Substitutions in a minibinder against a Clostridium isochorismatase family protein

The target is an isochorismatase family protein from Clostridium.

Target sequence: MRALLVLDMQKYILGQKDFGEEKDKIKNLIHIFREKGEIVIFTRHIETIKESPFNKNNNSSEIHEEFNNLYDYVIEKTTLSAFYKTNLEKVLKAENIDELIVTGFNTEYCCMFTSIAAFDRGYNVTFIQDATGTVNSGEIYGVKGIDIKNFLGSIMSLSNAIKVLGYDEFLNKQK

Starting binder sequence: GSLSSKDVKKLDKKFEKYVLKEVKRRKASGEDDDGDSSDEEVLRKVLRPYPNPSGAKLFNKVKKELQ

The two are predicted to dock like this:
């Protein structure tokens, strides 16, 4: 069976830019999975430092209420990989999941790290490149104007370790 | 509800101040600072327990403030 993994749809992240396109794609994917009786898993990145925007008691770390009731599980995590010291793999085994469809935020952080961690654990991973987003731009990495989604998607695809699809390409394969 | 751009900047500034203070405190007290550690090395130690999707912006901003 497969699961849709939706990473870190949290107020702090979503408030940094207009992510309407990414959110619309993710909501439609959630609809497709749930109509087929397939599992949707959200993650929530949390920290214990009071001053952090990711502090677990801070409103800014909450999953945005526009996604209320749109998931079967929420996995709270304290690092980039959703597997590291979480119940994610326990949930995946209980639901007989062997394929993960990765979406959410940020493309080059939690999405990438979780995809690699899933591959190492023997899962089939599909990374939906344009159903991920990032708050960062190339300037942070010293590469002005880089298309982070396409660059990272290309690296993972050419590795042959992780299947990478565009959103429209993925939809076409759903019939 | 959604956070405004002003809300996000306020949250960033609060955490930035905390991290700056913690780096300076560790440098002054010698905690987790093996004597000749640079400000950047101490900053990396402060941030190490909190790898997060927005960390790159925070790191660069605090590093600039320490210089």
């Amino acid at each position: 069976m497969r699961a849709l993994l939706v990473l870190d749809m949290q107020k702090y992240i979503l408030g940094q830019k207009d992510f309407g396109e990414e959110k619309d794609k993710i909501k439609n994917l959630i609809h497709i999975f749930r109509e087929k009786g397939e599992i949707v898993i959200f993650t929530r990145h949390i920290e214990t430092i009071k001053e952090s925007p990711f502090n677990k008691n801070n409103n800014s770390s909450e999953i945005h209420e526009e996604f209320n009731n749109l998931y079967d599980y929420v996995i709270e995590k304290t690092t980039l990989s959703a597997f590291y010291k979480t119940n994610l793999e326990k949930v995946l085994k209980a639901e007989n999941i062997d394929e993960l469809i990765v979406t959410g935020f940020n493309t080059e952080y939690c999405c990438m790290f979780t995809s690699i961690a899933a591959f190492d654990r023997g899962y089939n991973v599909t990374f939906i490149q344009d159903a991920t987003g990032t708050v960062n731009s190339g300037e942070i990495y010293g590469v002005k104007g880089i298309d982070i989604k396409n660059f990272l998607g290309s690296i993972m695809s050419l590795s042959n370790a992780i299947k990478v699809l565009g959103y429209d390409e993925f939809l076409n394969k759903q019939k | 509800g959604s956070l405004s751009s002003k809300d996000v900047k306020k949250l960033d500034k609060k955490f930035e101040k905390y991290v700056l203070k913690e780096v300076k405190r560790r440098k002054a007290s010698g905690e987790d600072d093996d004597g000749d550690s640079s400000d950047e090395e101490v900053l990396r130690k402060v941030l190490r327990p909190y790898p997060n999707p927005s960390g790159a912006k925070l790191f660069n901003k605090v590093k600039k403030e320490l210089q």

Every statement about binding here rests on a prediction, with structures and outcomes alike computed rather than measured.

Step 1 makes three substitutions in the starting binder, L11->I, K14->R and K57->G, and predicted affinity falls. In the binder's first helix, L11 lies against target Y12, P53 and S60. Isoleucine, which branches closer to the backbone, keeps the first two but no longer reaches S60. A turn further along, K14 rests on target E51, which arginine only grazes. Glycine in the third helix gives up the packing of K57 against target I140, and binder F15 also loses target I49. The looser fit probably explains the decline, though no single substitution can be blamed. The starting design remains the incumbent, the best design so far and the basis for the next step.

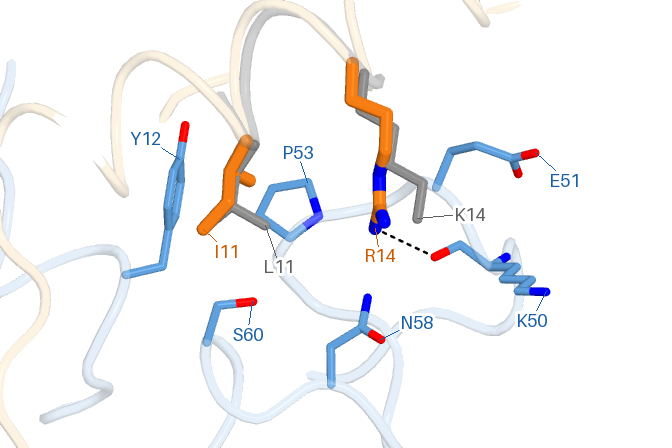
L11->I and K14->R near target Y12, E51, P53 and S60, with old side chains in gray, new ones in orange and target residues in blue. In every panel, a dashed line is a polar contact in that particular model; some don't hold up in repeat predictions, and the text doesn't count them.

Step 2 tries N52->S, which is expected to enhance affinity. The asparagine, in the loop before the binder's third helix, hydrogen bonds to target E47 and leans on target H45 and F54. Serine keeps the bond and sheds the packing. Nearby, binder Y50 and P51 lose their contacts with target E47 and T79 respectively, while binder K57 leaves target I140 to hydrogen bond with target Q16. A smaller polar side chain may let the loop settle more comfortably, although the contacts alone do not make the gain obvious. S52 is carried forward in the new incumbent.

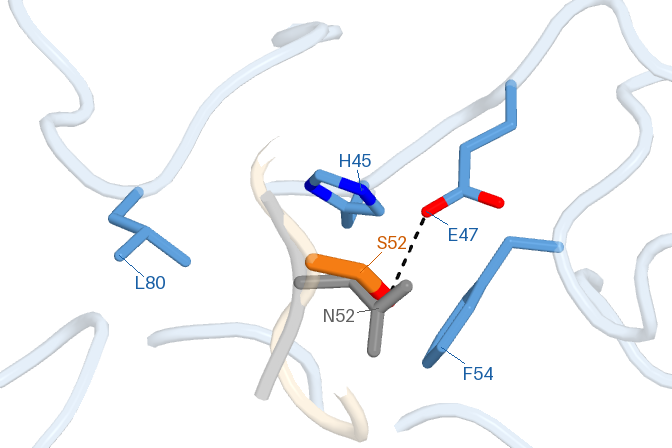
N52->S beside target H45, E47, F54 and L80.

With S54->D in step 3, predicted affinity falls. The binder's loop serine only brushes target Y12 and F54, whereas aspartate lies against Y12 and hydrogen bonds to it. Elsewhere, binder S2 loses a backbone hydrogen bond to target H64. That loss, or the cost of stripping water from a carboxylate, may outweigh the new bond in this design. The incumbent is kept.

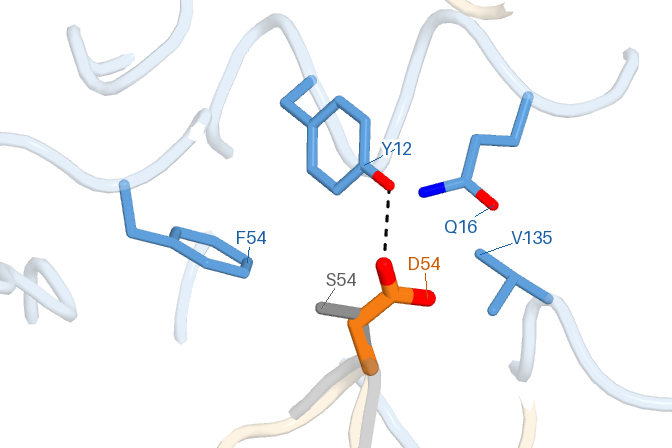
S54->D beside target Y12, Q16 and F54.

Step 4 introduces Y18->A, and predicted affinity falls sharply. From the first helix, the tyrosine spans target I49 and E51, but alanine reaches only E51. The effect also spreads, as binder L11 loses target Y12 and S60, and binder S2 loses its backbone bond to target H64. The large ring seems both to cover the hydrophobic I49 and to keep the rest of the helix seated. Y18 stays.

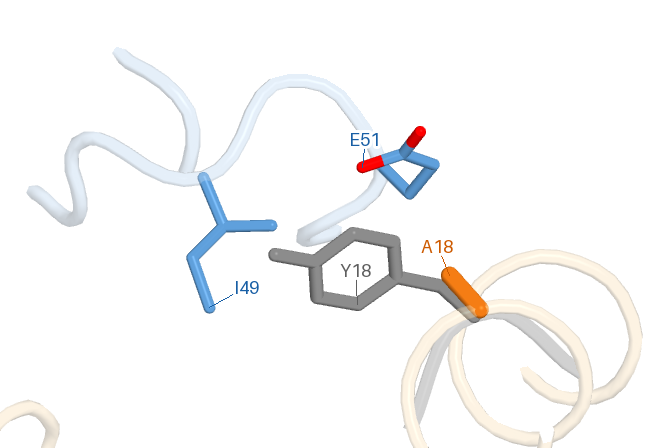
Y18->A with target I49 and E51.

Step 5 combines V8->H, Y18->V and P53->I, a set expected to reduce affinity greatly. In the incumbent, binder V8 sits against target G15 and Q16, and Y18 covers target I49 and E51. Binder P53 nestles among target H45, F54 and C110, with its backbone hydrogen bonded to target N106. The variant cannot be placed reliably on the target, so there are no new contacts to compare. Disturbing three contact sites at once, one of them a loop-stiffening proline, may simply be too much. The set is discarded.

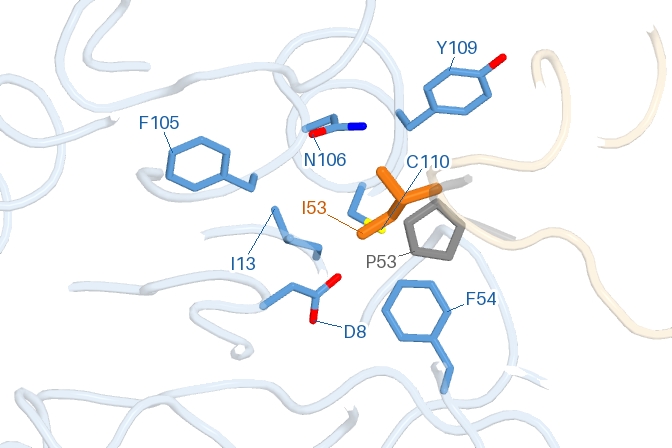
P53->I with target F54, N106, Y109 and C110.

In step 6 the substitutions are L3->Y, A56->G and K57->D, and predicted affinity falls steeply. L3, in the binder's N-terminal loop, fits against target K11, Y12 and S60. Tyrosine trades Y12 for target N59 and hydrogen bonds to the backbone of S60. In the third helix, glycine removes the methyl group that meets target I140, and aspartate loses the bonds from K57 to target Y12 and Q16. Despite some new contacts elsewhere, the bonds from binder S2 to target H64 and from binder S52 to target E47 also disappear. The losses cannot be apportioned among the substitutions, and none is kept.

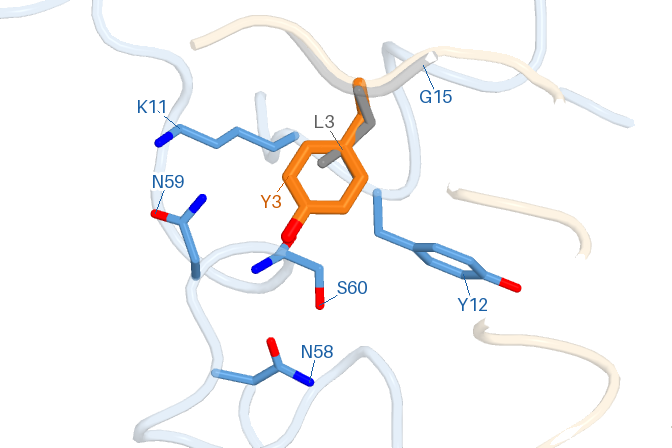
L3->Y among target K11, Y12, N59 and S60.

Step 7 brings together L3->V, D12->R and P53->E, with a large fall in predicted affinity. Valine holds target K11 and S60 but loses Y12. Binder D12, in the first helix, lies against that same tyrosine and hydrogen bonds to it, while arginine bonds to target Q16 instead. Glutamate at binder position 53 retains only target F54 from the proline's partners and brings its negative charge close to target D8. Charge repulsion and the weakened hold on target Y12 are both plausible causes. The incumbent stands.

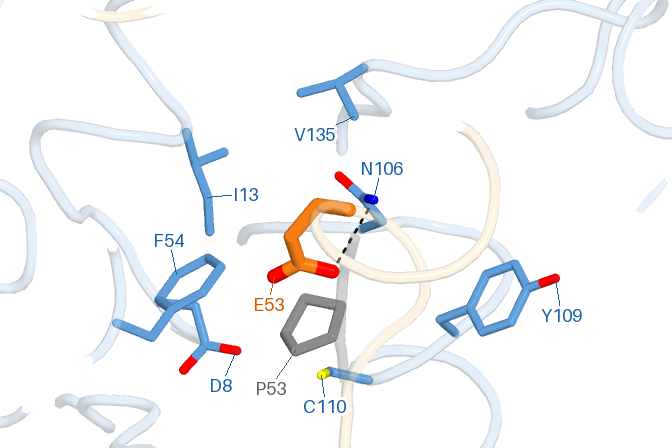
P53->E near target D8, F54, N106 and C110.

L3->F, L11->Q and S52->K, tried in step 8, are expected to reduce affinity markedly. Phenylalanine keeps all the partners of L3, but glutamine puts a polar amide at position 11 and loses target P53. Lysine at binder position 52 might seem a natural partner for target E47, yet it lies against target Y109, and the serine's bond to E47 is gone. Binder S2 also lets go of target H64, and F15 of target I49. An opposite charge is no guarantee of a bond, since the side chain must also fit. All three substitutions are dropped.

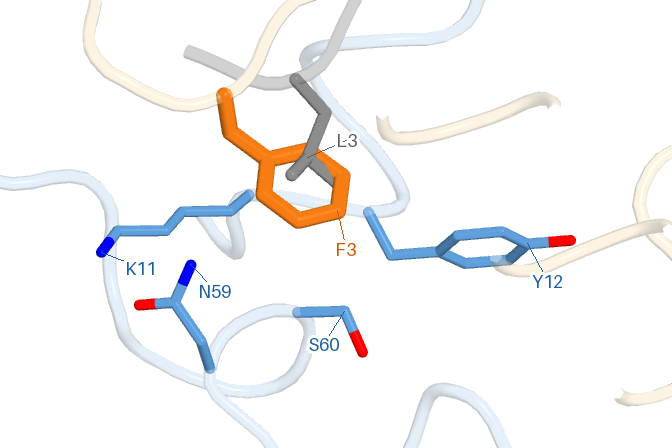
L3->F among target K11, Y12, N59 and S60.

Step 9 makes L3->N alone, and predicted affinity falls sharply. Asparagine is close to leucine in size, but it touches only target K11, leaving Y12 and S60. With no other contact changing, the likely lesson is that this site needs a nonpolar side chain and that size alone is insufficient. The incumbent keeps L3.

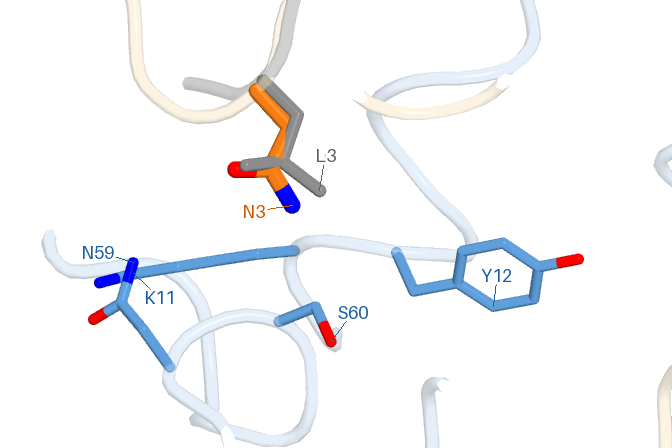
L3->N with target K11, Y12, N59 and S60.

The substitution in step 10, L11->V, is expected to reduce affinity greatly. Valine is still hydrophobic, but it is a carbon shorter and reaches only target P53, where leucine also meets target Y12 and S60. Reach appears to matter here, in line with the partial loss of contact by isoleucine in step 1. Valine's weaker preference for helices may add to the cost. L11 is retained.

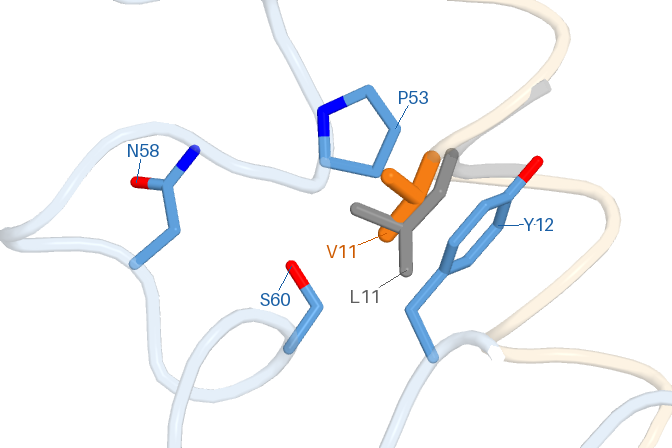
L11->V facing target Y12, P53 and S60.

Step 11 tests D12->L, and predicted affinity falls far below that of the incumbent. Aspartate both touches target Y12 and hydrogen bonds to it, and a leucine side chain cannot make such a bond. The variant has no dependable modelled position on the target, so the explanation is tentative, but a polar partner for Y12 seems important. D12 stays in place.

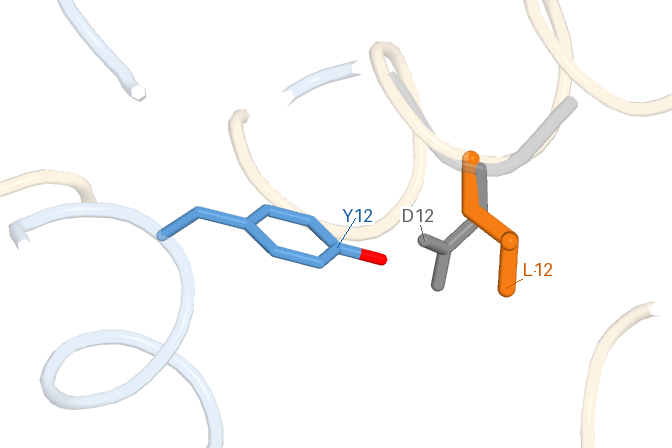
D12->L next to target Y12.

Step 12 combines G1->S, P49->E and K61->A, and predicted affinity rises. The incumbent's terminal glycine only skims target K11, H64 and E65, whereas serine forms a backbone hydrogen bond to E65. Binder positions 49 and 61, in the second and third helices, have no lasting contact with the target before or after. The gain could come from a better anchored terminus, or indirectly from glutamate and alanine, which both suit helices. The step does not separate these possibilities, and all three substitutions pass into the new incumbent.

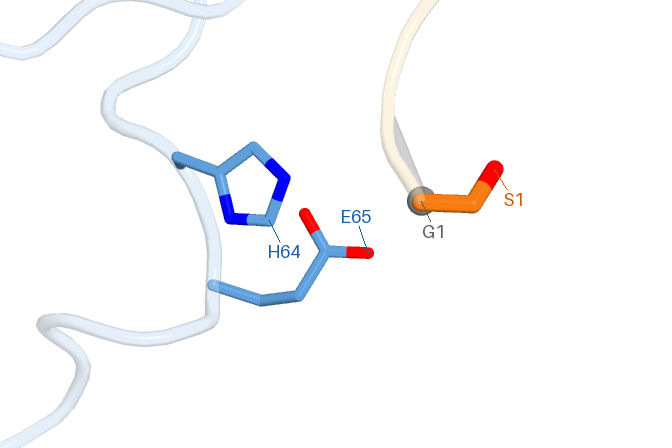
G1->S near target H64 and E65.

In step 13, S52->G, K57->E and N60->R are expected to reduce affinity substantially. Glycine lacks the hydroxyl of binder S52 and loses the bond to target E47. Glutamate reverses the charge of binder K57 and loses the bond to target Q16. Arginine at position 60, in the third helix, behaves like the asparagine it replaces, touching target I140 and bonding to its backbone. The lost hydrogen bonds are the likeliest explanation, though neither is tested alone. The incumbent is unchanged.

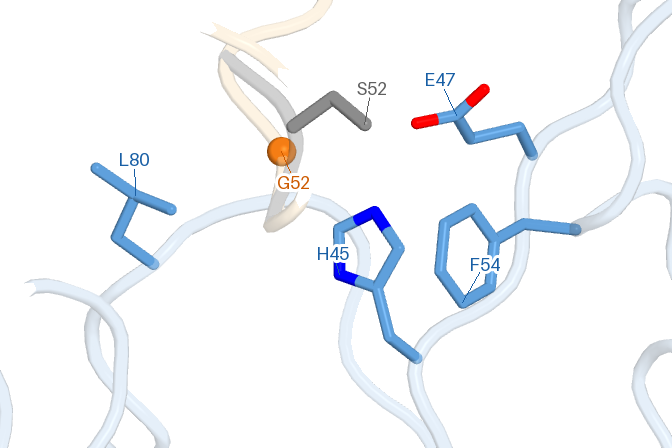
S52->G beside target H45, E47, F54 and L80.

Step 14 makes S29->T, and predicted affinity is essentially unchanged. This position in the first helix has no steady partner on the target with either side chain, so the added methyl group presumably has little to act on. The incumbent keeps serine.

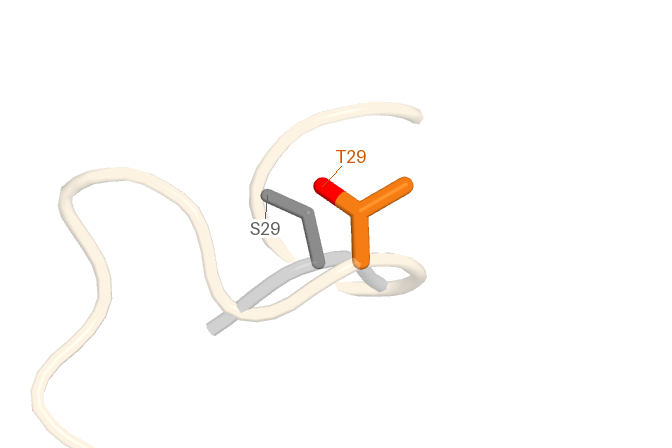
S29->T on the binder, with no target residue close enough to be drawn.

With V8->Q, F15->H and A56->W in step 15, predicted affinity falls steeply. Glutamine leaves the valine's place at target G15 and Q16 to bond with the backbone of target Y12. Binder F15, in the first helix, spreads across target I49, E51, S52 and P53, and the smaller, more polar histidine loses I49. Binder A56 tucks against target I140 and Y141 while its backbone bonds to target Y109, but tryptophan keeps only I140. Binder L11 also loses target Y12 and S60. Extra bulk at positions 8 and 56 may hold the surfaces apart, although the histidine could contribute as well. The set is rejected.

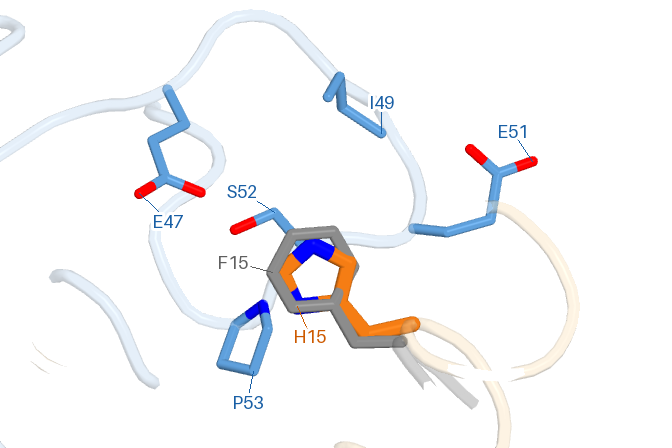
F15->H against target I49, E51, S52 and P53.

Step 16 applies S54->D to the current incumbent, and predicted affinity holds about level. As in step 3, aspartate replaces a glancing contact with packing and a hydrogen bond at target Y12. This time binder S2 loses nothing, A56 gains packing against target Y109, and K57 gains a bond to target Y12. The effect of a substitution can evidently depend on the surrounding sequence, and added contacts need not raise predicted affinity. S54 is retained.

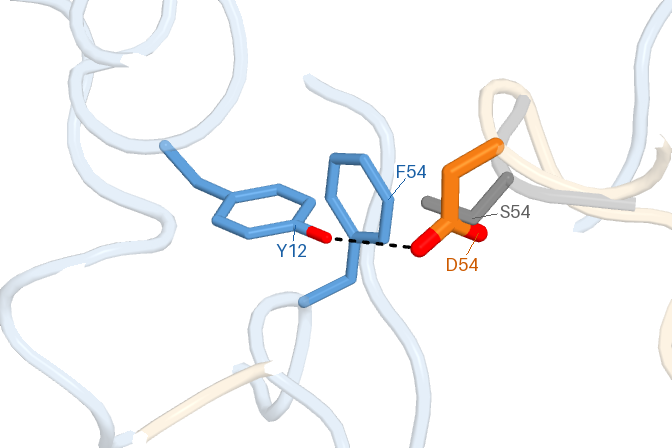
S54->D with target Y12 and F54.

Step 17 joins Y18->V, A56->L and N60->R, which together are expected to reduce affinity greatly. Valine, like alanine in step 4, keeps target E51 but cannot cover I49. Leucine still meets target I140 and Y141, but the backbone bond to target Y109 is lost, as it is with tryptophan. Arginine again preserves the contacts of N60. Target Y12 gains binder V8 as a neighbour and loses L11. The pattern suggests that position 18 needs bulk and position 56 has little room for it. The incumbent stays.

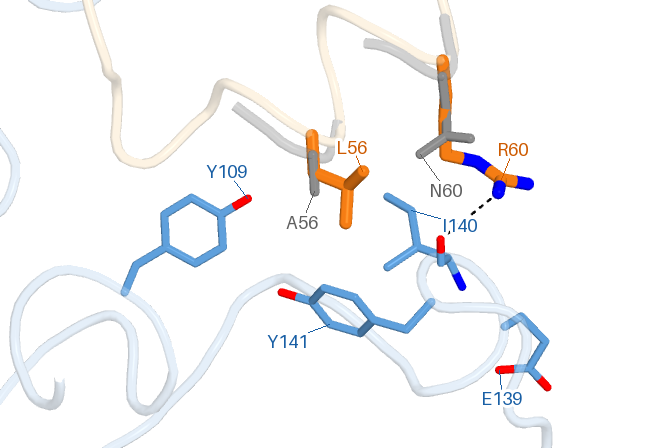
A56->L and N60->R near target Y109, I140 and Y141.

Step 18 tries L3->I, which leaves predicted affinity about the same. Isoleucine keeps target K11 and S60 but loses Y12, which binder V8 now touches. The backbone bond of binder S1 shifts from target E65 to target K11. Set beside the asparagine of step 9, this suggests that a hydrophobic side chain of leucine's size can serve even with a different shape. With no gain, the substitution is not adopted.

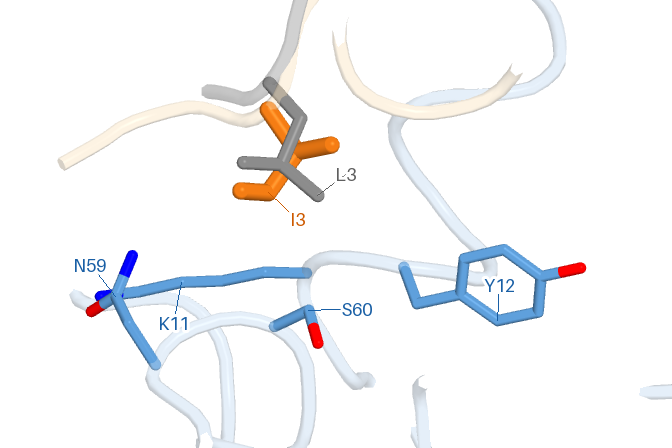
L3->I among target K11, Y12, N59 and S60.

The best design overall is the incumbent from step 12, which carries G1->S, P49->E, N52->S and K61->A. Its predicted affinity is far above that of the start, and its interface is modelled with confidence.

Final binder sequence: SSLSSKDVKKLDKKFEKYVLKEVKRRKASGEDDDGDSSDEEVLRKVLREYPSPSGAKLFNAVKKELQ

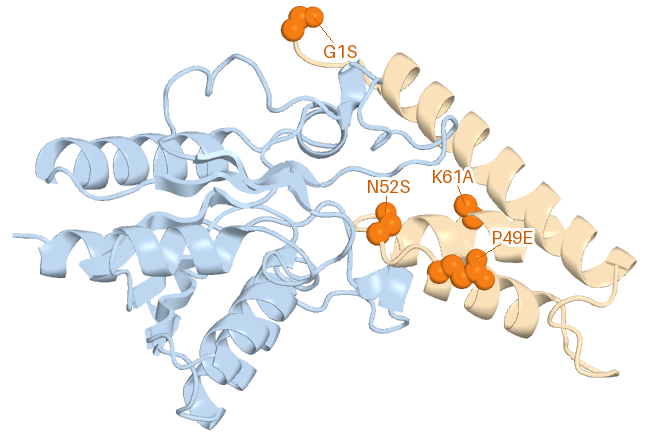
The whole final complex, with the target in pale blue, the binder in pale orange and the side chains that differ from the start as orange spheres.

The predictions favor a binder that surrounds target Y12 and covers the target loop from I49 to P53. On the binder, this calls for leucine or isoleucine at position 3, the reach of leucine at 11, a hydrogen-bonding aspartate at 12 and a large ring such as tyrosine at 18, each supported by a single substitution. Binder V8 and F15 extend this nonpolar face, though they are varied only in combination, and S1 and S2 tie the terminus to target E65 and H64.

Across the rest of the interface, the predictions favor compact binder residues: serine at 52 to bond with target E47, proline at 53 against target H45, F54 and C110, and alanine at 56 beside target I140 and Y141. Binder K57 and N60 add hydrogen bond donors for target Q16 and the backbone of target I140. Of these preferences, only the serine is tested alone. The changes to avoid are a polar residue at binder position 3, shorter side chains at 11 or 18 and a hydrophobic replacement at 12, and, less certainly, bulk at 56 or a negative charge at 53 or 57.